Engineer: The target is a putative pterin-4-alpha-carbinolamine dehydratase from Actinomycetota: MPELLSDEEKGKALGRLQDWRLVEGSFERTLELADFPQAIQVVNRVAEIAESLDHHPDIDIRWRTLTFRCITHSVNGLTENDVTLAERIDGVLADAAAGQAASAG

The starting nanobody, numbered sequentially along its chain, is: QVQLQESGGGLVQAGGSLRLSCAASGNDYDIYYMGWYRQAPGKERELVAGIYGEELIVYADSVKGRFTISRDNAKNTVYLQMNSLKPEDTAVYYCAVRAIPRRTYIRAEDYWGQGTQVTVSS

Predicted structure:
Amino acid sequence: MPELLSDEEKGKALGRLQDWRLVEGSFERTLELADFPQAIQVVNRVAEIAESLDHHPDIDIRWRTLTFRCITHSVNGLTENDVTLAERIDGVLADAAAGQAASAG
Amino acid sequence: QVQLQESGGGLVQAGGSLRLSCAASGNDYDIYYMGWYRQAPGKERELVAGIYGEELIVYADSVKGRFTISRDNAKNTVYLQMNSLKPEDTAVYYCAVRAIPRRTYIRAEDYWGQGTQVTVSS
């Protein structure tokens, strides 16, 4: 069973997860993409990562605004799996930003 | 933009106390994280204490039990109560916040105060 993060571990994780917040027990990140097709592309890439990790976020899609929420439901709290998932989501978002800049050039 | 106003630094004898405060202003931002950092001459800036919303507080090991961070959400103000001060606590103390614009959900932005000197004499 994955172990719950201590408060100290949550703080260290949030130091690395600079765009994330602790909201109602979950790591949460909300962002706006350039347009709806880009938002959907991000969701699809996150879905592939989540399947490979066997650990999935809650995803809210409102037009081009995405909210990702990471929590380990089996232990009703945050685990290293949530940190890993959030870090991988950040990687997808960084790649999307880099691709957008290259396209504009 | 978030603007930060720090106060409360100064000179104090070892064993004494100081209370730092930092008021953040900016109406279109959600200020989630507020923290205190310090930098002594010749050393890297280090975390002293941070508060994430109303649920999570973290402290550097060197200040646990002596320093207390708190925030007043109505005033968007973070405080650092520093008790049992030691000469090694001498540093410039910086307030830092991480803010997210409410309307656009743009990436979090870091804002830093100008720093306030705390000097602890023996």

Analyst: All structures and binding outcomes here are computed predictions, not assay measurements.

Engineer: What does R107Q, in the binder's CDR3, do?

Analyst: Predicted binding is reduced. R107 lies against the target's D19 and forms a salt bridge with it, despite the like charge of target R29 nearby. Neutral glutamine cannot make that bridge, which may be why this design finds no reliable placement.

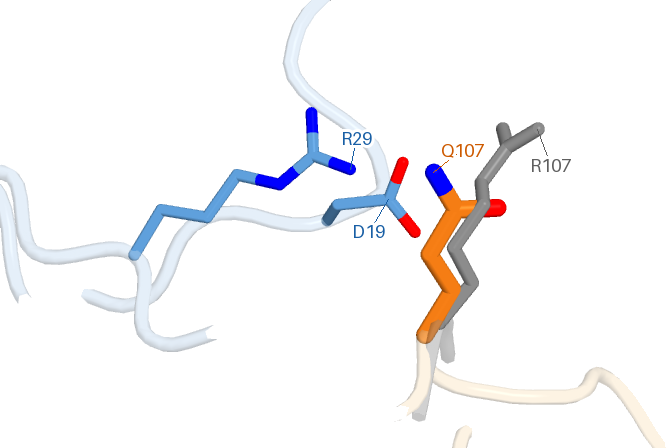
R107Q laid onto the earlier pose near target D19 and R29, with the old side chain gray, the new one orange and target residues blue. The close-ups each come from a single predicted structure, whose polar contacts are dashed; the description keeps to bonds found in a majority of the models.

Engineer: And R107M?

Analyst: It also ranks worse, again with an uncertain pose. Methionine is long and flexible like arginine but uncharged, so reach alone seems insufficient beside the target's D19. The starting design remains the current lead.

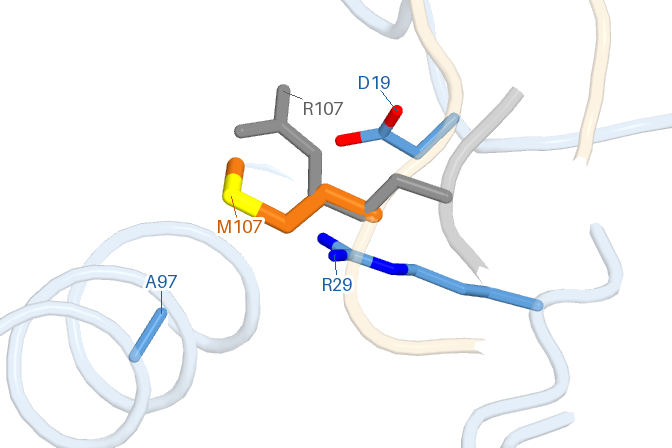
R107M with target D19, R29 and A97.

Engineer: What about Y29Q, in CDR1?

Analyst: Predicted affinity rises sharply, and this becomes the current lead. Neither side chain holds a steady contact with the target, so there is no direct explanation. Elsewhere, binder I100 gains a backbone hydrogen bond to target R21, and binder E55 and A108 settle against target V23 and Q18, respectively. Binder D30 loses its salt bridge to R21. The benefit may come indirectly, through how the loops sit.

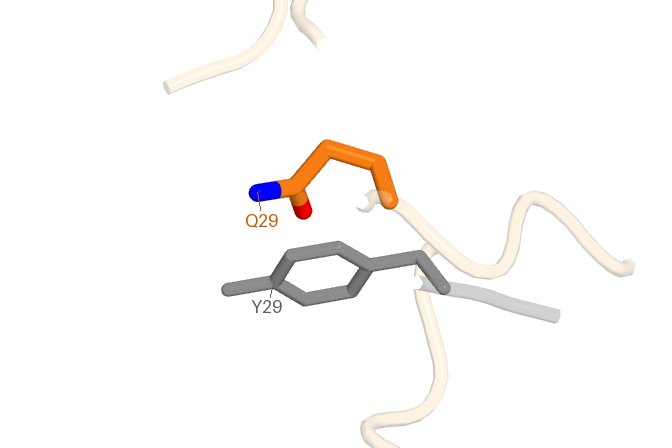
Y29Q, with no target residue close enough to be drawn.

Engineer: How does Y32I fare in that same loop?

Analyst: The design is predicted to bind worse. Y32 rests against target R21 and hydrogen-bonds to the backbone of target L22. Isoleucine keeps the R21 contact but has no hydroxyl for the bond. Binder D30 regains its bridge to R21, while binder I100 loses hold of that residue. In this setting, the losses apparently outweigh the gain.

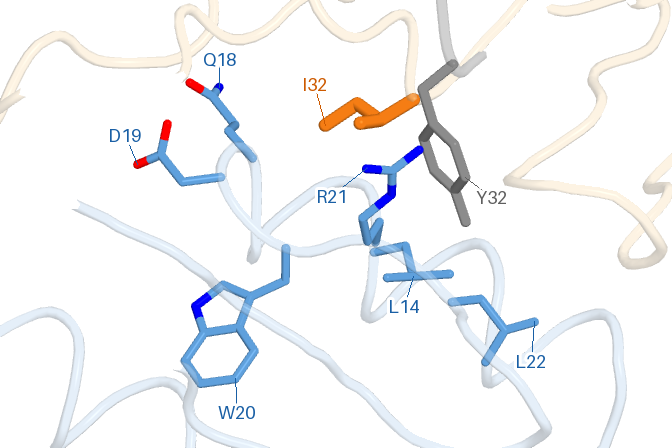
Y32I with target residues including D19, W20, R21 and L22.

Engineer: What happens with L56M, in CDR2?

Analyst: Predicted binding is essentially unchanged. Methionine covers the same target residues as leucine, D7, K10 and L22, as suits a similarly sized hydrophobic side chain. Binder Y52 loses a hydrogen bond to the backbone of target G11, while small gains appear elsewhere, including binder V58 against target D7. The current lead keeps leucine.

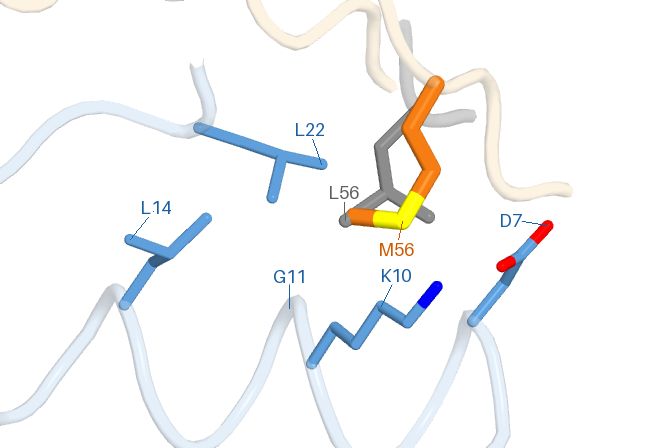
L56M with target D7, K10, G11, L14 and L22.

Engineer: Suppose the swaps are D28I+Y32I+I106T?

Analyst: Predicted binding is improved, and all three carry into the current lead. The pose shifts. I32 gives up tyrosine's hydrogen bond but now nestles against target D19, W20 and R21. T106 in CDR3 grazes target R29, T30 and L31, where isoleucine had no steady contact. Position 28 stays out of contact.

Binder Q29 now hydrogen-bonds to the backbone of target T30, and binder D30 bridges to target R21, though binder Y52 and E55 lose target G11 and V23. No single swap can take the credit. Since Y32I alone ranks worse, its value seems to depend on its company.

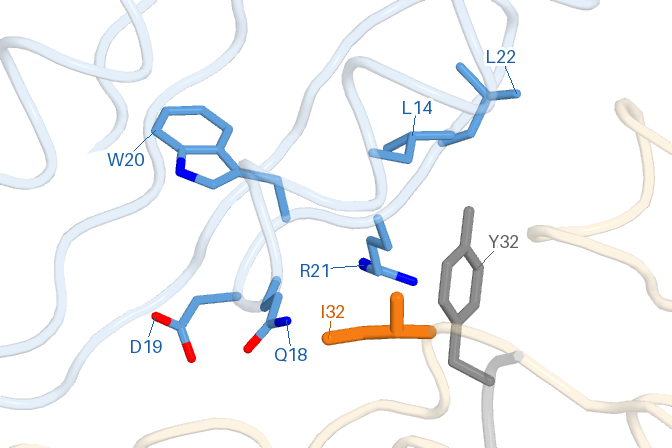
Y32I within the combined swap, with target residues including D19, W20, R21 and L22.

Engineer: Back in CDR3, what does R98G do?

Analyst: Predicted affinity falls steeply. R98 leans on target Q18, whereas glycine makes no lasting contact, and the binder adopts a different pose. Removing the side chain and adding backbone flexibility may also undermine the loop's shape.

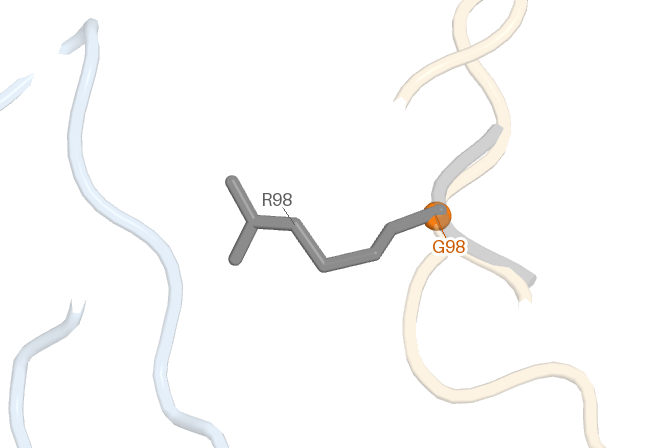
R98G, with the old binder laid onto the new pose and no target residue close enough to be drawn.

Engineer: How does L56M do on the current lead?

Analyst: It ranks about the same and is not kept. Leucine here sits against target D7 and K10. Methionine only brushes those, along with target G11, L14 and L22. A lighter, broader hydrophobic contact appears to serve equally well.

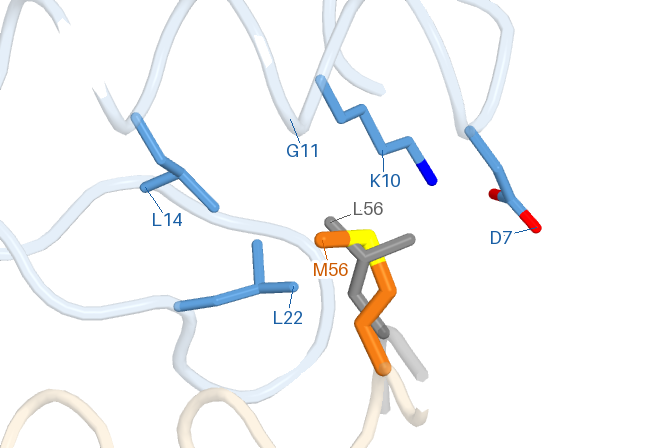
L56M on the updated binder, with target D7, K10, G11, L14 and L22.

Engineer: What about an aromatic ring, with R107F?

Analyst: Predicted binding is reduced. Phenylalanine lies against target D19, R29 and A97 and removes the like-charge pairing with R29. But the salt bridge is gone, and binder I32 loses its own contact with D19. Together with the glutamine and methionine designs, this suggests the positive charge is worth more than extra packing.

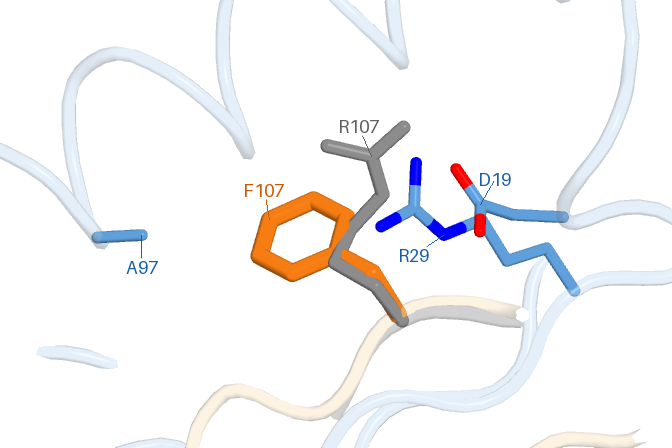
R107F with target D19, R29 and A97.

Engineer: And I32G+L56I+R107T together?

Analyst: That design ranks far worse, with no dependable pose to read contacts from. Glycine removes the side chain facing target D19, W20 and R21, isoleucine changes the branching beside target D7 and K10, and threonine cannot form the D19 salt bridge. Their separate shares of the loss are unknown.

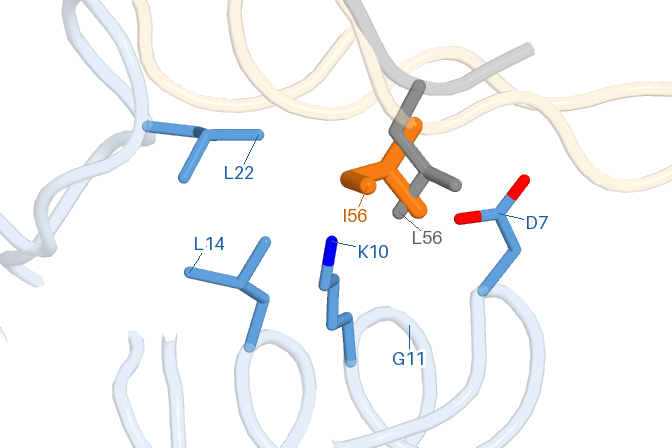
L56I within the combined swap, with target D7, K10, G11, L14 and L22.

Engineer: What comes of I31E, in CDR1?

Analyst: Predicted affinity falls. Both side chains only skim target R21, and glutamate forms no salt bridge with it, so the contacts do not explain the drop. Placing an acid near an arginine does not guarantee a useful pair.

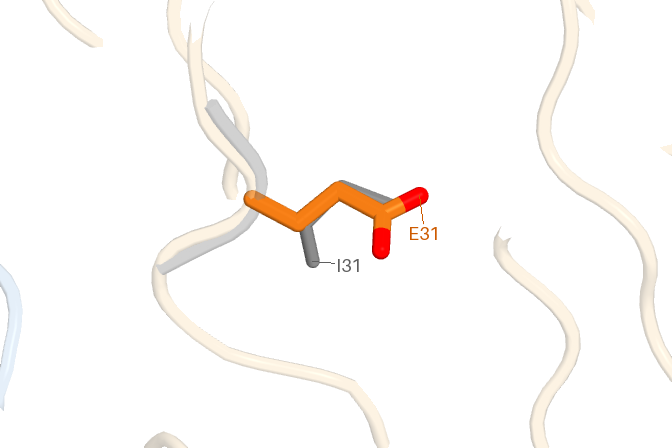
I31E, with no target residue close enough to be drawn.

Engineer: How about L56N?

Analyst: It is predicted to bind worse. Asparagine loses target D7 and only grazes target K10, G11, L14 and L22. Binder E55 also lets go of target L22 and E24, although binder T104 and Y105 gain contact with target E32 and A96. Methionine's light touch is tolerated here, so the likelier problem is a shorter, polar side chain on a partly hydrophobic patch.

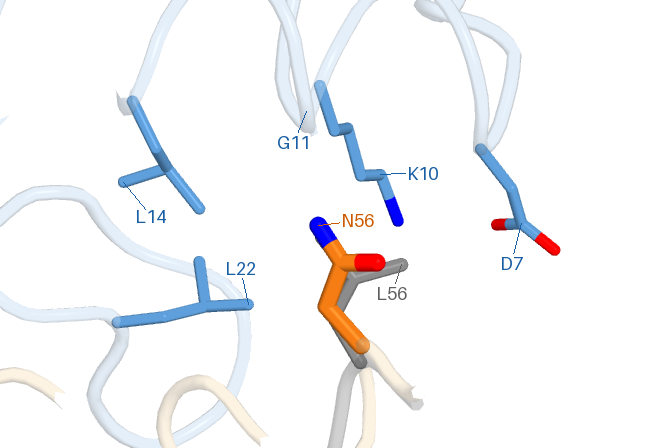
L56N with target D7, K10, G11, L14 and L22.

Engineer: What if Q29Y+I32Y+T106I restores those starting residues?

Analyst: Predicted binding is greatly reduced, and the placement becomes uncertain. The swaps replace the glutamine bonded to the backbone of target T30, the isoleucine fitted against target D19 through R21, and the threonine near target R29 through L31. Their effects cannot be separated, but D28I, the only change left from the start, does not sustain the predicted gains alone.

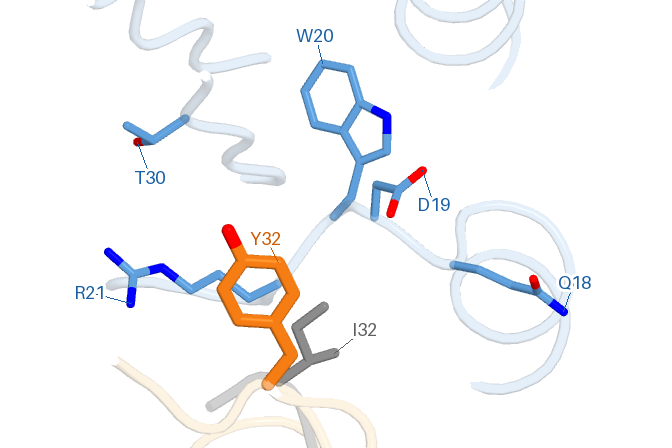
I32Y within the combined swap, with target Q18, D19, W20, R21 and T30.

Engineer: And I32R by itself?

Analyst: It ranks far worse, with no trustworthy pose. Arginine could in principle pair with target D19, but it also brings a long, positive side chain toward target R21. The shifted pose seems to favor a compact hydrophobic residue here.

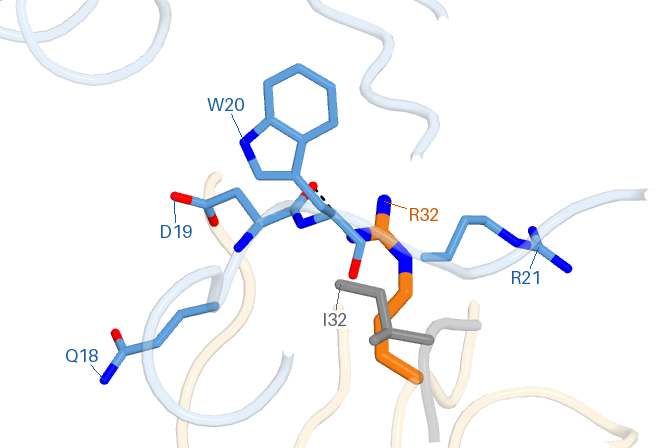
I32R with target Q18, D19, W20 and R21.

Engineer: What does I32Q+Y52F+Y105R do?

Analyst: Predicted affinity drops heavily, and no convincing pose emerges. Position 32 turns polar, and Y52 in CDR2, which rests on target L14, loses its hydroxyl. In CDR3, arginine replaces a richly connected tyrosine. Y105 lies against target L33, A34, Q38, A97 and Q100, hydrogen-bonds to Q38, Q100 and the A34 backbone, and pairs backbone to backbone with target E32. Losing that ring is a plausible cause, but this design does not isolate it.

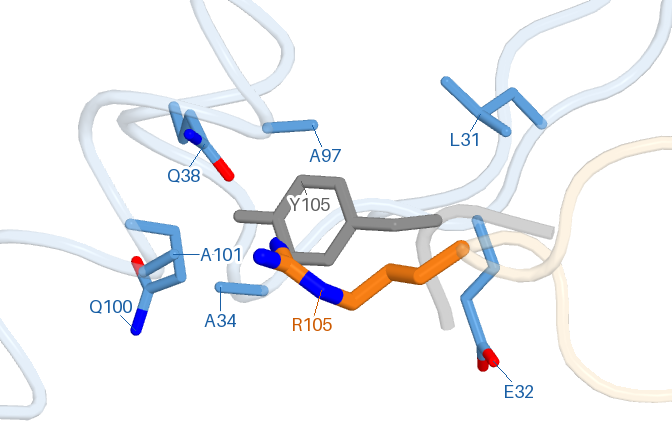
Y105R laid onto the earlier pose, with target residues including E32, A34, Q38, A97 and Q100.

Engineer: What about G53A, in CDR2?

Analyst: Predicted binding is improved, making this the current lead. Glycine hardly reaches target L22, while alanine's methyl group sits against it, and binder L56 now meets L22 too. Binder E55 loses its packing and hydrogen bond with target E24. Filling a small hydrophobic gap probably more than pays for that.

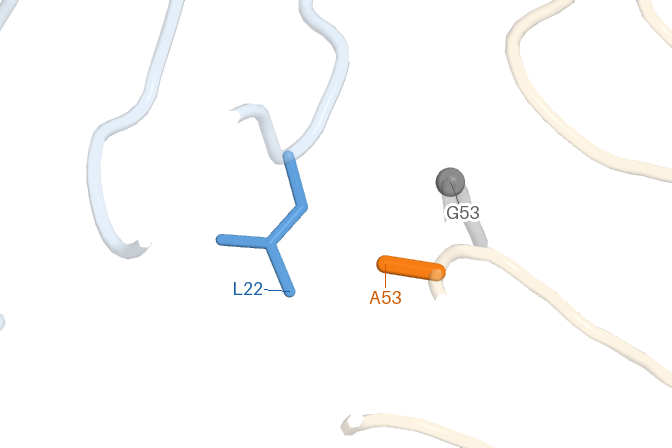
G53A with target L22.

Engineer: Which design is best overall?

Analyst: The one carrying D28I+Y29Q+Y32I+G53A+I106T. It ranks far better than the start, and its interface is predicted with confidence. Its sequence is: QVQLQESGGGLVQAGGSLRLSCAASGNIQDIIYMGWYRQAPGKERELVAGIYAEELIVYADSVKGRFTISRDNAKNTVYLQMNSLKPEDTAVYYCAVRAIPRRTYTRAEDYWGQGTQVTVSS

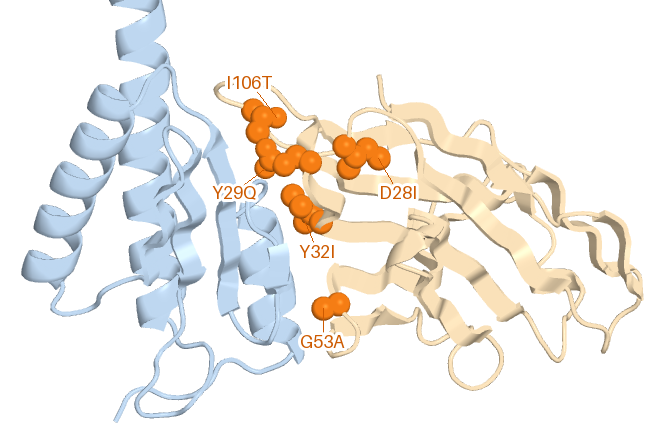
The whole final complex, with the target pale blue, the binder pale orange and side chains that differ from the start as orange spheres.

Engineer: What does this target want from a binder?

Analyst: The predictions favor a close fit along the target's Q18 through L22. The binder's R98 meets Q18, R107 and the A108 backbone engage D19, and D30 supplies a negative charge for R21. A compact hydrophobic I32 suits D19, W20 and R21, though it is favored only alongside the swaps at binder positions 28 and 106.

In CDR2, they favor a small methyl group at 53 against target L22, and leucine or methionine at 56 beside target D7 and K10, with Y52 covering target L14. On the other flank, binder Q29 bonds to the backbone of target T30, binder T104 to target E32, and the ring of binder Y105 spans target L33, A34, Q38, A97 and Q100. The roles of D30, Y52, T104, Y105 and A108 rest on modelled contacts rather than isolated swaps.

On the binder, the predictions argue against neutral residues at 107, glycine at 98, arginine at 32, asparagine at 56, glutamate at 31 and a return to tyrosine at 29.